# Design review: a nanobody against ribosome hibernation promoting factor

The target was ribosome hibernation promoting factor from Bdellovibrionota.

Target sequence: MTLNISFKHLDPTDAIKNYTSEKSEKLRKYFNGKTAISWNFTVEKANHIAHCHLIGNNMNYFGEATTTDLYASIDLAIDKIETQLRKHKEKIKNHHKQAKETNEEESS

Starting nanobody, numbered sequentially along the chain: EVQLVESGGGLVQPGRSLTLSCAASGFTIEDSVMGWYRQAPGKQRELVALILLDVTLYADSVKGRFTISRDNAKNSIYLQMNSLRPEDTALYYCAKQDPSSGSASVNDMGYWGQGTQVTVSS

Predicted complex (target, then binder):
Amino acid sequence: MTLNISFKHLDPTDAIKNYTSEKSEKLRKYFNGKTAISWNFTVEKANHIAHCHLIGNNMNYFGEATTTDLYASIDLAIDKIETQLRKHKEKIKNHHKQAKETNEEESS
Amino acid sequence: EVQLVESGGGLVQPGRSLTLSCAASGFTIEDSVMGWYRQAPGKQRELVALILLDVTLYADSVKGRFTISRDNAKNSIYLQMNSLRPEDTALYYCAKQDPSSGSASVNDMGYWGQGTQVTVSS
Repeated sequence: MTLNISFKHLDPTDAIKNYTSEKSEKLRKYFNGKTAISWNFTVEKANHIAHCHLIGNNMNYFGEATTTDLYASIDLAIDKIETQLRKHKEKIKNHHKQAKETNEEESS
Repeated sequence: EVQLVESGGGLVQPGRSLTLSCAASGFTIEDSVMGWYRQAPGKQRELVALILLDVTLYADSVKGRFTISRDNAKNSIYLQMNSLRPEDTALYYCAKQDPSSGSASVNDMGYWGQGTQVTVSS
């Protein structure tokens, strides 16, 4: 997994970088190959904005959240990406289940 | 202001090659999801290729023939199209993903160029 973290209008800290890397690592279980993830963090007044772009398994995902707490924004952006990943995984799973049920009926 | 300007399209014979260019301004492409889409007459716009950092993504119909690349110093992306076929005939668009879209589909990009025409004909 190739990870990029960019900061605009706020100072980088090891705490934010480590938290972001740790949360990003939890997404690895959805992928079987080269994966790139890019985070962009910015602050506008009280708004802490987290943008996340992810490409893997020939698919593209994005999550964005804005709150008053950057760590909360990171969590929410991750949740949005995981929701997309789960929906895609369930769509493939349901397709295989439908095909399996059809084949079993025809065989019976 | 985000601007995307495509160039390099033209009329070519089947089996030949073309290189498309997209000059970007108003943002840094290095951290962005950038890509190429195409729209043939009477068809919906479809994904051709995407790039983010060191990872690329291709439509099945172009894998092995087309290569997307990025030049961060020129703030540009390119599409090298080899072994062109008549079915590659389309208007080719450069695109940048809007961070709020969350997907690589046509409806979820957010910023588009005007397009450059590629016509593959005998």

Every structure and binding outcome here came from prediction, not measurement.

1. The first mutant combined E30D in CDR1 with G102N in CDR3, where neither original residue had a steady contact with the target. Predicted affinity was far lower, and the starting design remained the incumbent. The mutant could not be placed on the target with confidence, so contacts offered no explanation. The loop may have needed the flexibility of glycine, but the two replacements were not separated.

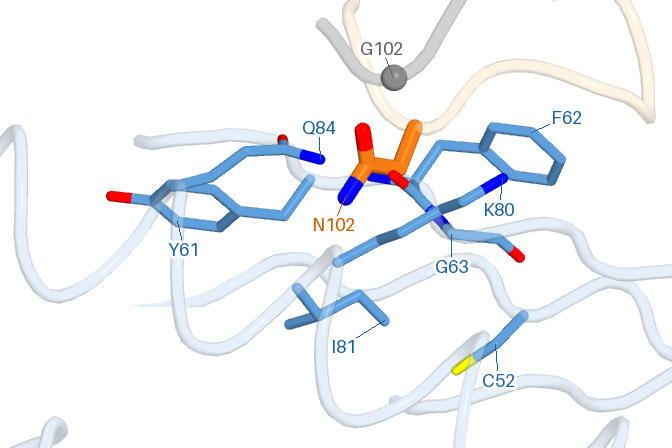
G102N laid onto the starting pose near target Tyr61, Phe62 and Gln84, with the old side chain gray, the new one orange and target residues blue. In every panel, a dashed line is a polar contact in that particular model; the description keeps to bonds found in a majority of the models.

2. D31T changed a CDR1 aspartate that grazed target Asn4, Ser6 and Ser38, and V106E changed a CDR3 valine with no stable partner. The mutant outperformed the incumbent in silico, and both replacements were kept. Thr31 rested against target Asn4 and made a backbone hydrogen bond to Ser38, while the binder's Glu106 found no regular contact. A neutral side chain plausibly settled on this uncharged polar patch more easily than a carboxylate, which is costly to strip of water.

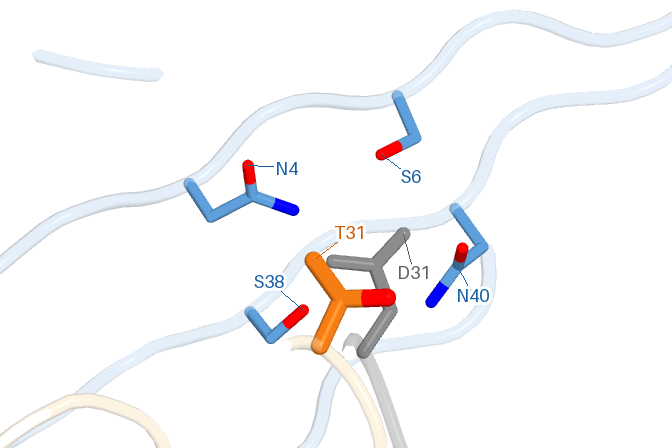
D31T beside target Asn4, Ser6, Ser38 and Asn40.

3. Q97E and S103R both lay in CDR3, where Gln97 leaned on target His53 and Ser103 brushed target Phe62. The predicted effect was positive, making this mutant the incumbent. Glu97 packed against and hydrogen-bonded to both His51 and His53 of the target, whereas Arg103 held no steady contact. A carboxylate can accept hydrogen bonds from two imidazoles at once, a likely source of the gain, although the arginine may have contributed.

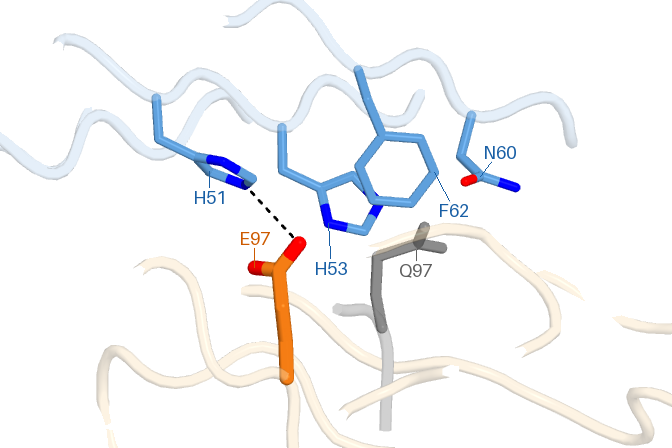
Q97E with target His51, His53, Asn60 and Phe62.

4. L53S and L57I altered two CDR2 leucines, the first lying against target Thr2, Asn4 and Ala36, the second against target Ile55, Asn58, Met59 and Asn60. The mutant scored below the incumbent and was dropped. Ser53 kept target Thr2 and hydrogen-bonded to Asn4 but lost Ala36, and Ile57 lost target Ile55 and Met59. Both positions gave up nonpolar partners, which one hydrogen bond probably could not repay.

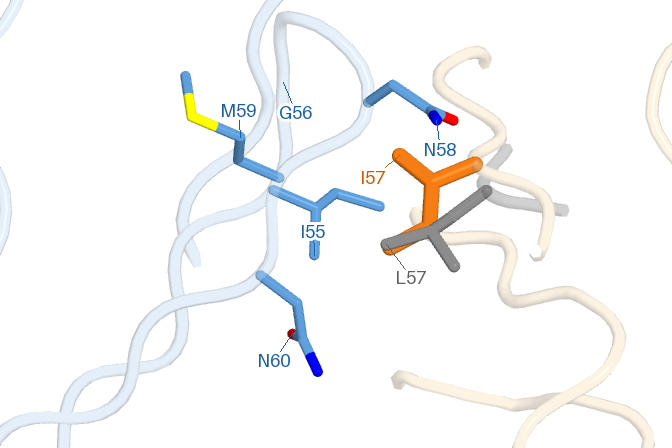
L57I near target Ile55, Asn58, Met59 and Asn60.

5. V55I enlarged a CDR2 valine seated among target Lys34, Thr35, Ala36 and Ile55, while S100D replaced a CDR3 serine that just reached target Lys8. The pair was predicted to be harmful and was not kept. The new isoleucine had the same neighbours as the valine, and Asp100 formed a salt bridge with target Lys8. These contacts did not explain the loss, though crowding at binder position 55 was one possibility.

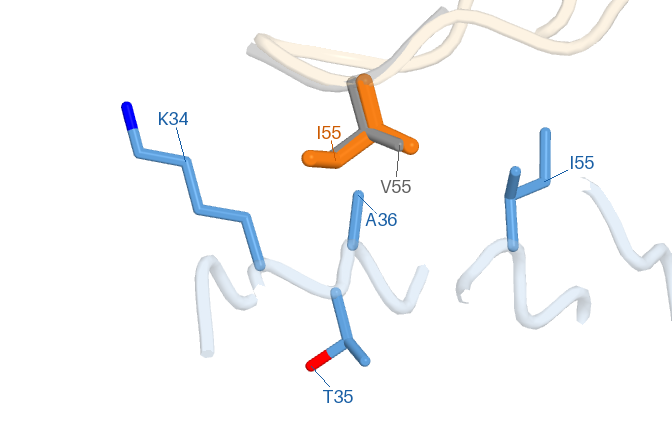
V55I among target Lys34, Thr35, Ala36 and Ile55.

6. L57F was paired with P99R. Leu57 lay along target Ile55 and Asn58 to Asn60, and Pro99 in CDR3 sat against target Asn40 and His51. This mutant underperformed by a wide margin in silico, and the incumbent stood. The pose shifted, with Phe57 meeting target Lys34 and Ile55 to Asn58, and Arg99 making a backbone hydrogen bond to target His51. Binder Asp54 gained packing against target Thr2, but Val55 lost target Thr35 and Glu97 lost its hydrogen bond to target His51. Removing the rigid proline may have unsettled CDR3.

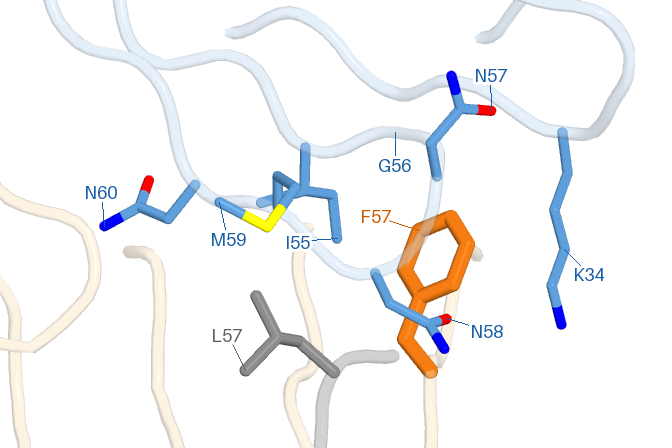
L57F with target Lys34 and the stretch from Ile55 to Asn60.

7. L57N and P99G replaced the same leucine, beside target Ile55 and Met59, and the same proline, beside target Asn40 and His51. Predicted affinity was much lower, so neither was retained. In a shifted pose, Asn57 touched target Ile55 and Asn58 and hydrogen-bonded to the Met59 backbone. Gly99 and Gly102 made backbone hydrogen bonds to target His51 and Glu64, respectively, but Glu97 lost its bond to target His53. Two very different substitutes for proline had accompanied similar disruption, suggesting that its ring helped position Glu97.

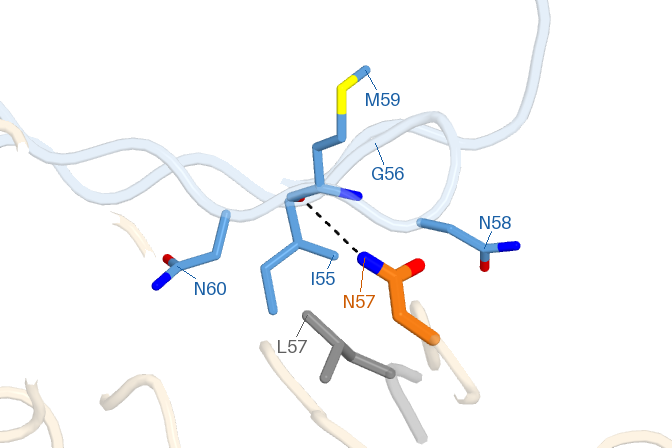
L57N beside target Ile55, Asn58, Met59 and Asn60.

8. V55A shortened the valine touching target Lys34, Thr35, Ala36 and Ile55, and L57Y put a ring in place of the leucine touching target Ile55 and Asn58 to Asn60. The mutant scored above the incumbent and succeeded it. Ala55 gave up only target Lys34, and Tyr57 lay on target Asn58, Met59 and Asn60. Binder Val33 now reached target Ile55, and a hydrogen bond from framework Lys63 to target Asn58 replaced the backbone bond from binder Tyr58. A small residue against the strands and a broad one over the loop may together have seated CDR2 better.

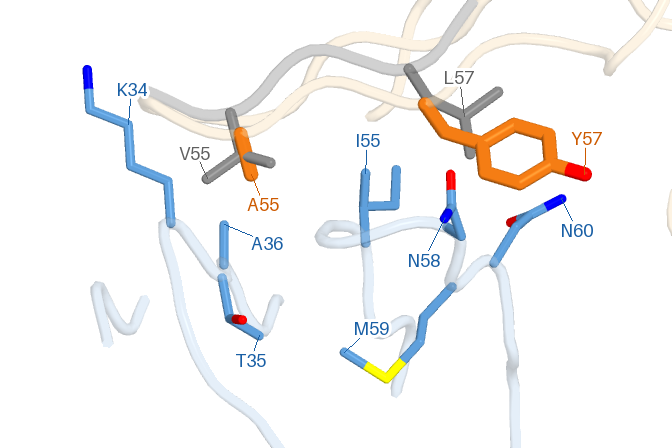
L57Y and V55A with target Lys34 to Ala36, Ile55 and Asn58 to Asn60.

9. D54L removed a CDR2 aspartate hydrogen-bonded to target Thr2, and Y57N removed the ring covering target Asn58 to Asn60. The predicted effect was negative, leaving the incumbent in place. Leu54 merely packed against target Thr2, Asn57 hydrogen-bonded to the backbone of target Gly56 and Met59, and Leu53 picked up target Leu3. The new contacts apparently did not make up for the aspartate's bond, the aromatic surface, or both.

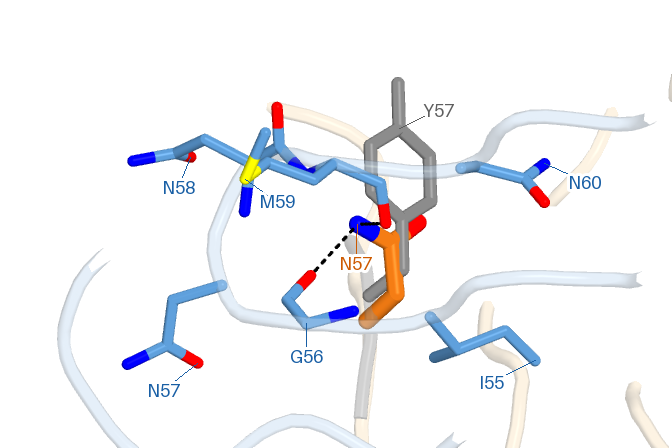
Y57N along target Ile55 to Asn60.

10. L50F and D54N changed a CDR2 leucine resting on target Ile55 and Asn60 and the aspartate bonded to target Thr2. Together they were predicted to be very harmful and were discarded. Asn54 preserved the hydrogen bond. Phe50 added target His53 to the leucine's contacts, but binder Val33 lost target Ile55. The larger ring may have crowded this nonpolar patch, though the lost charge at position 54 could also have mattered.

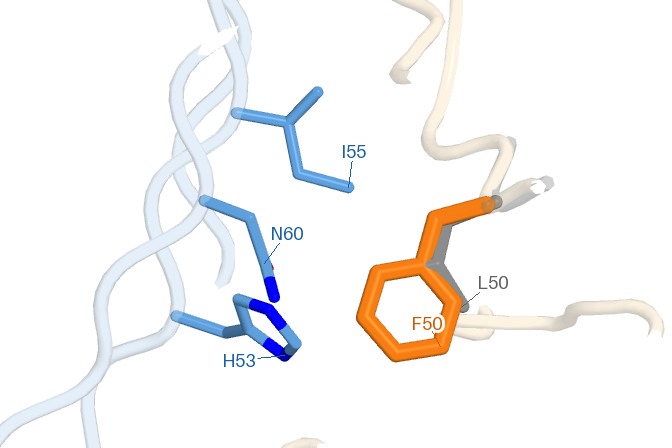
L50F against target His53, Ile55 and Asn60.

11. Y57F took the hydroxyl from the tyrosine on target Asn58 to Asn60, and S100G replaced the serine that skimmed target Lys8. Predicted affinity was about unchanged, and the incumbent was retained. Phe57 kept the tyrosine's partners, while Gly100 made a backbone hydrogen bond to target Glu64. The ring therefore seemed to matter more than its hydroxyl.

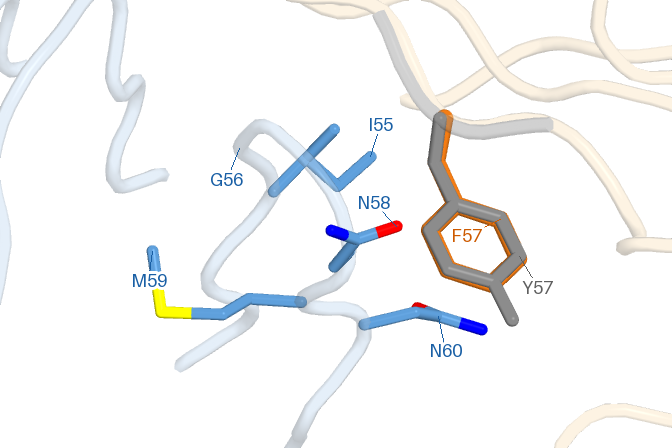
Y57F near target Ile55, Gly56 and Asn58 to Asn60.

12. A55T and T56H altered neighbours in CDR2: Ala55 fitted against target Thr35, Ala36 and Ile55, and Thr56 lightly touched target Ile55, Gly56 and Asn57. The mutant underperformed in silico and was set aside. Thr55 kept the alanine's contacts and hydrogen-bonded to the backbone of target Ala36, His56 stayed peripheral, and Asp54 gained packing and a backbone hydrogen bond with target Lys34. The added contacts did not account for the result, but as with V55I, extra bulk at position 55 may have been unwelcome.

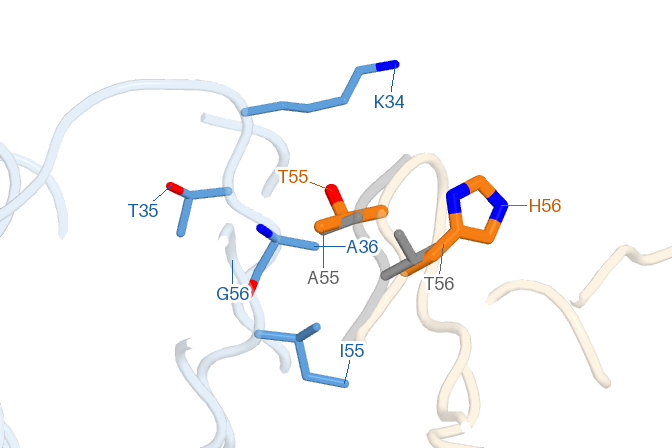
A55T and T56H with target Lys34 to Ala36, Ile55 and Gly56.

13. T31I replaced the threonine on target Asn4, and P99E the proline on target Asn40 and His51. Predicted affinity was lower, and neither was carried forward. The nanobody adopted a different pose, with Ile31 against target Thr83 and Lys87 and Glu99 only grazing that lysine. These contacts probably reflected loss of the original fit, to which either replacement could have contributed.

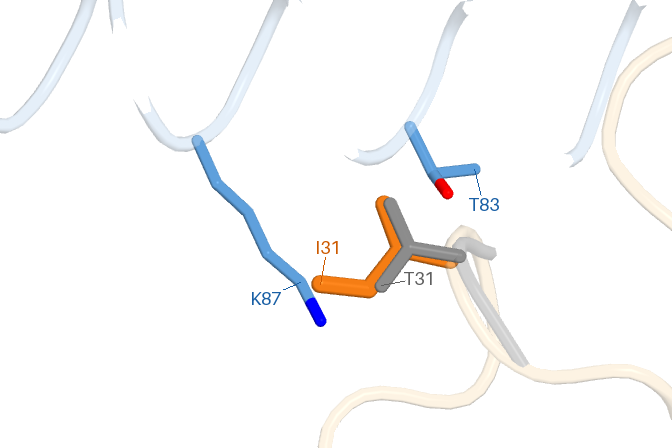
T31I near target Thr83 and Lys87, with the old binder laid onto the new pose.

14. Y57F, at the ring over target Asn58 to Asn60, was combined with R103D, at an arginine in faint contact with target Glu64. The mutant scored far below the incumbent and was rejected. Phe57 held the same partners and Asp103 had no steady one, while Leu53 lost target Ala36 and Asp54 lost its bond to target Thr2. Since Y57F had appeared harmless alongside S100G, suspicion fell on the charge reversal, perhaps through repulsion from target Glu64.

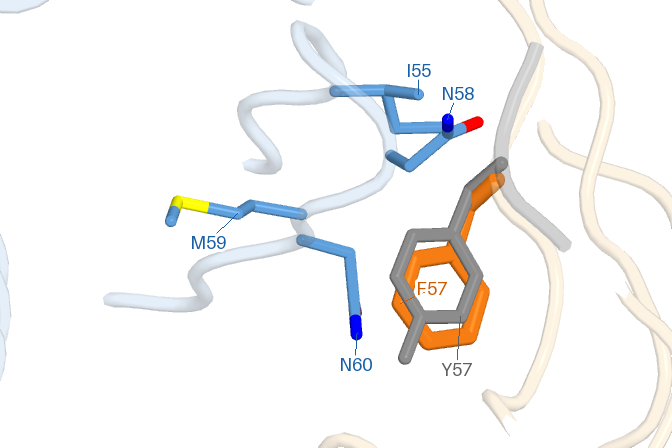
Y57F beside target Ile55, Asn58, Met59 and Asn60.

15. L50H and P99H put histidines in place of the leucine on target Ile55 and Asn60 and the proline on target Asn40 and His51. The predicted effect was strongly negative, and the incumbent stayed. His50 kept both partners and hydrogen-bonded to target Asn60. His99 packed against and hydrogen-bonded to target Asn40 but lost His51, and binder Gly102 gained a backbone bond to target Glu64. Burying a polar ring, loosening CDR3, or both likely outweighed the extra bonds.

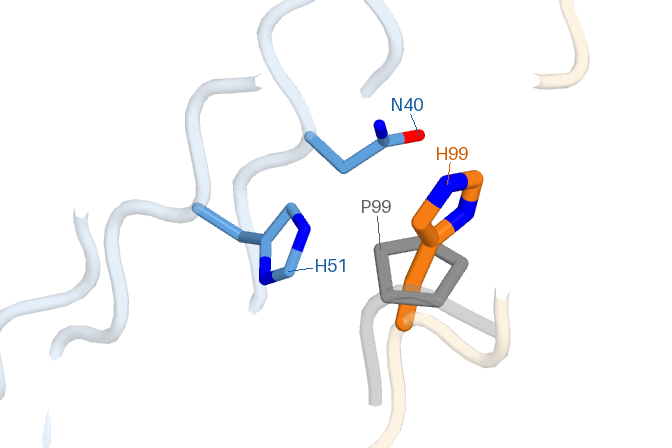
P99H with target Asn40 and His51.

16. G102R and D108G changed a CDR3 glycine that brushed target Glu64 and a CDR3 aspartate with no lasting contact. They were predicted to be harmful and were not adopted. Arg102 and Gly108 only skimmed target Thr66 and Phe62, respectively. Binder Asn107 gained a hydrogen bond to target Asn60, but Glu97 lost its packing against target His51 and His53. Removing one glycine and adding another may have reshaped the loop.

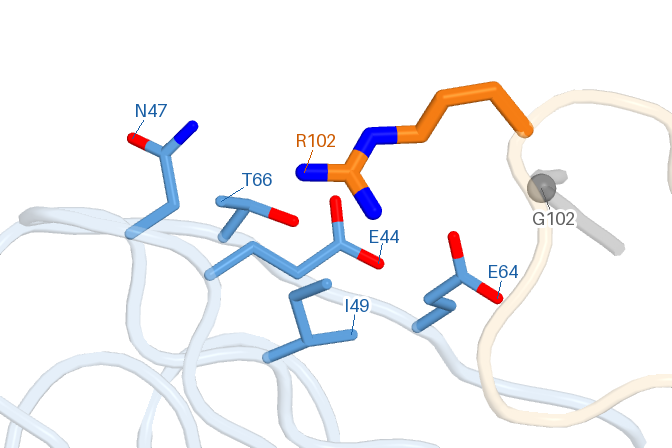
G102R near target Glu44, Asn47, Ile49, Glu64 and Thr66.

The best design was mutant 8, which carried D31T, V55A, L57Y, Q97E, S103R and V106E. Its predicted affinity was far higher than that of the starting nanobody, and its interface was modelled with confidence.

Final sequence: EVQLVESGGGLVQPGRSLTLSCAASGFTIETSVMGWYRQAPGKQRELVALILLDATYYADSVKGRFTISRDNAKNSIYLQMNSLRPEDTALYYCAKEDPSSGRASENDMGYWGQGTQVTVSS

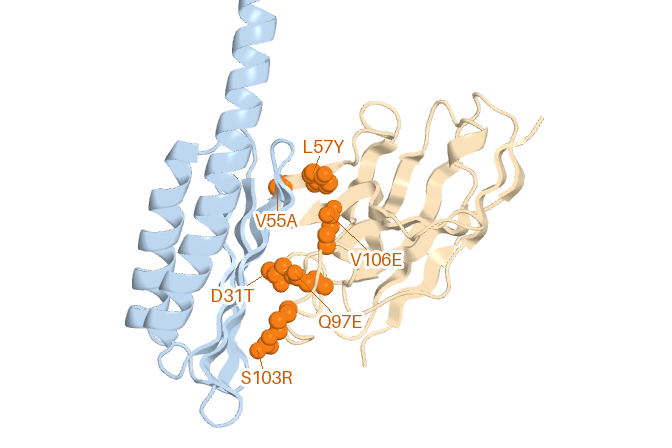
The final complex, with the target pale blue, the binder pale orange and side chains that differ from the start as orange spheres.

The predictions favored a binder that covered the target's strands with compact nonpolar side chains, although replacements came in pairs and single-position preferences remained inferences. Binder Val33, Leu50, Leu52 and Ala55 gathered around target Ile55, and Leu53 lay on target Thr2 and Ala36. Position 55 appeared to need a small residue, and position 57 an aromatic ring over target Asn58 to Asn60. In CDR3, the preferred arrangement was a carboxylate at 97 facing target His51 and His53, with proline at 99. At the edges, binder Thr31, Asp54 and Lys63 supplied polar partners for target Asn4, Thr2 and Asn58, respectively.

The predictions disfavored mutants with a ring at binder position 50, added bulk at 55, a small polar residue at 53 or 57, an acid at 103, or a replacement of Asp54, Pro99 or Gly102. New hydrogen bonds and a salt bridge often accompanied lower predicted affinity, so preserving the packing and the shape of CDR3 appeared to count for more than adding polar contacts.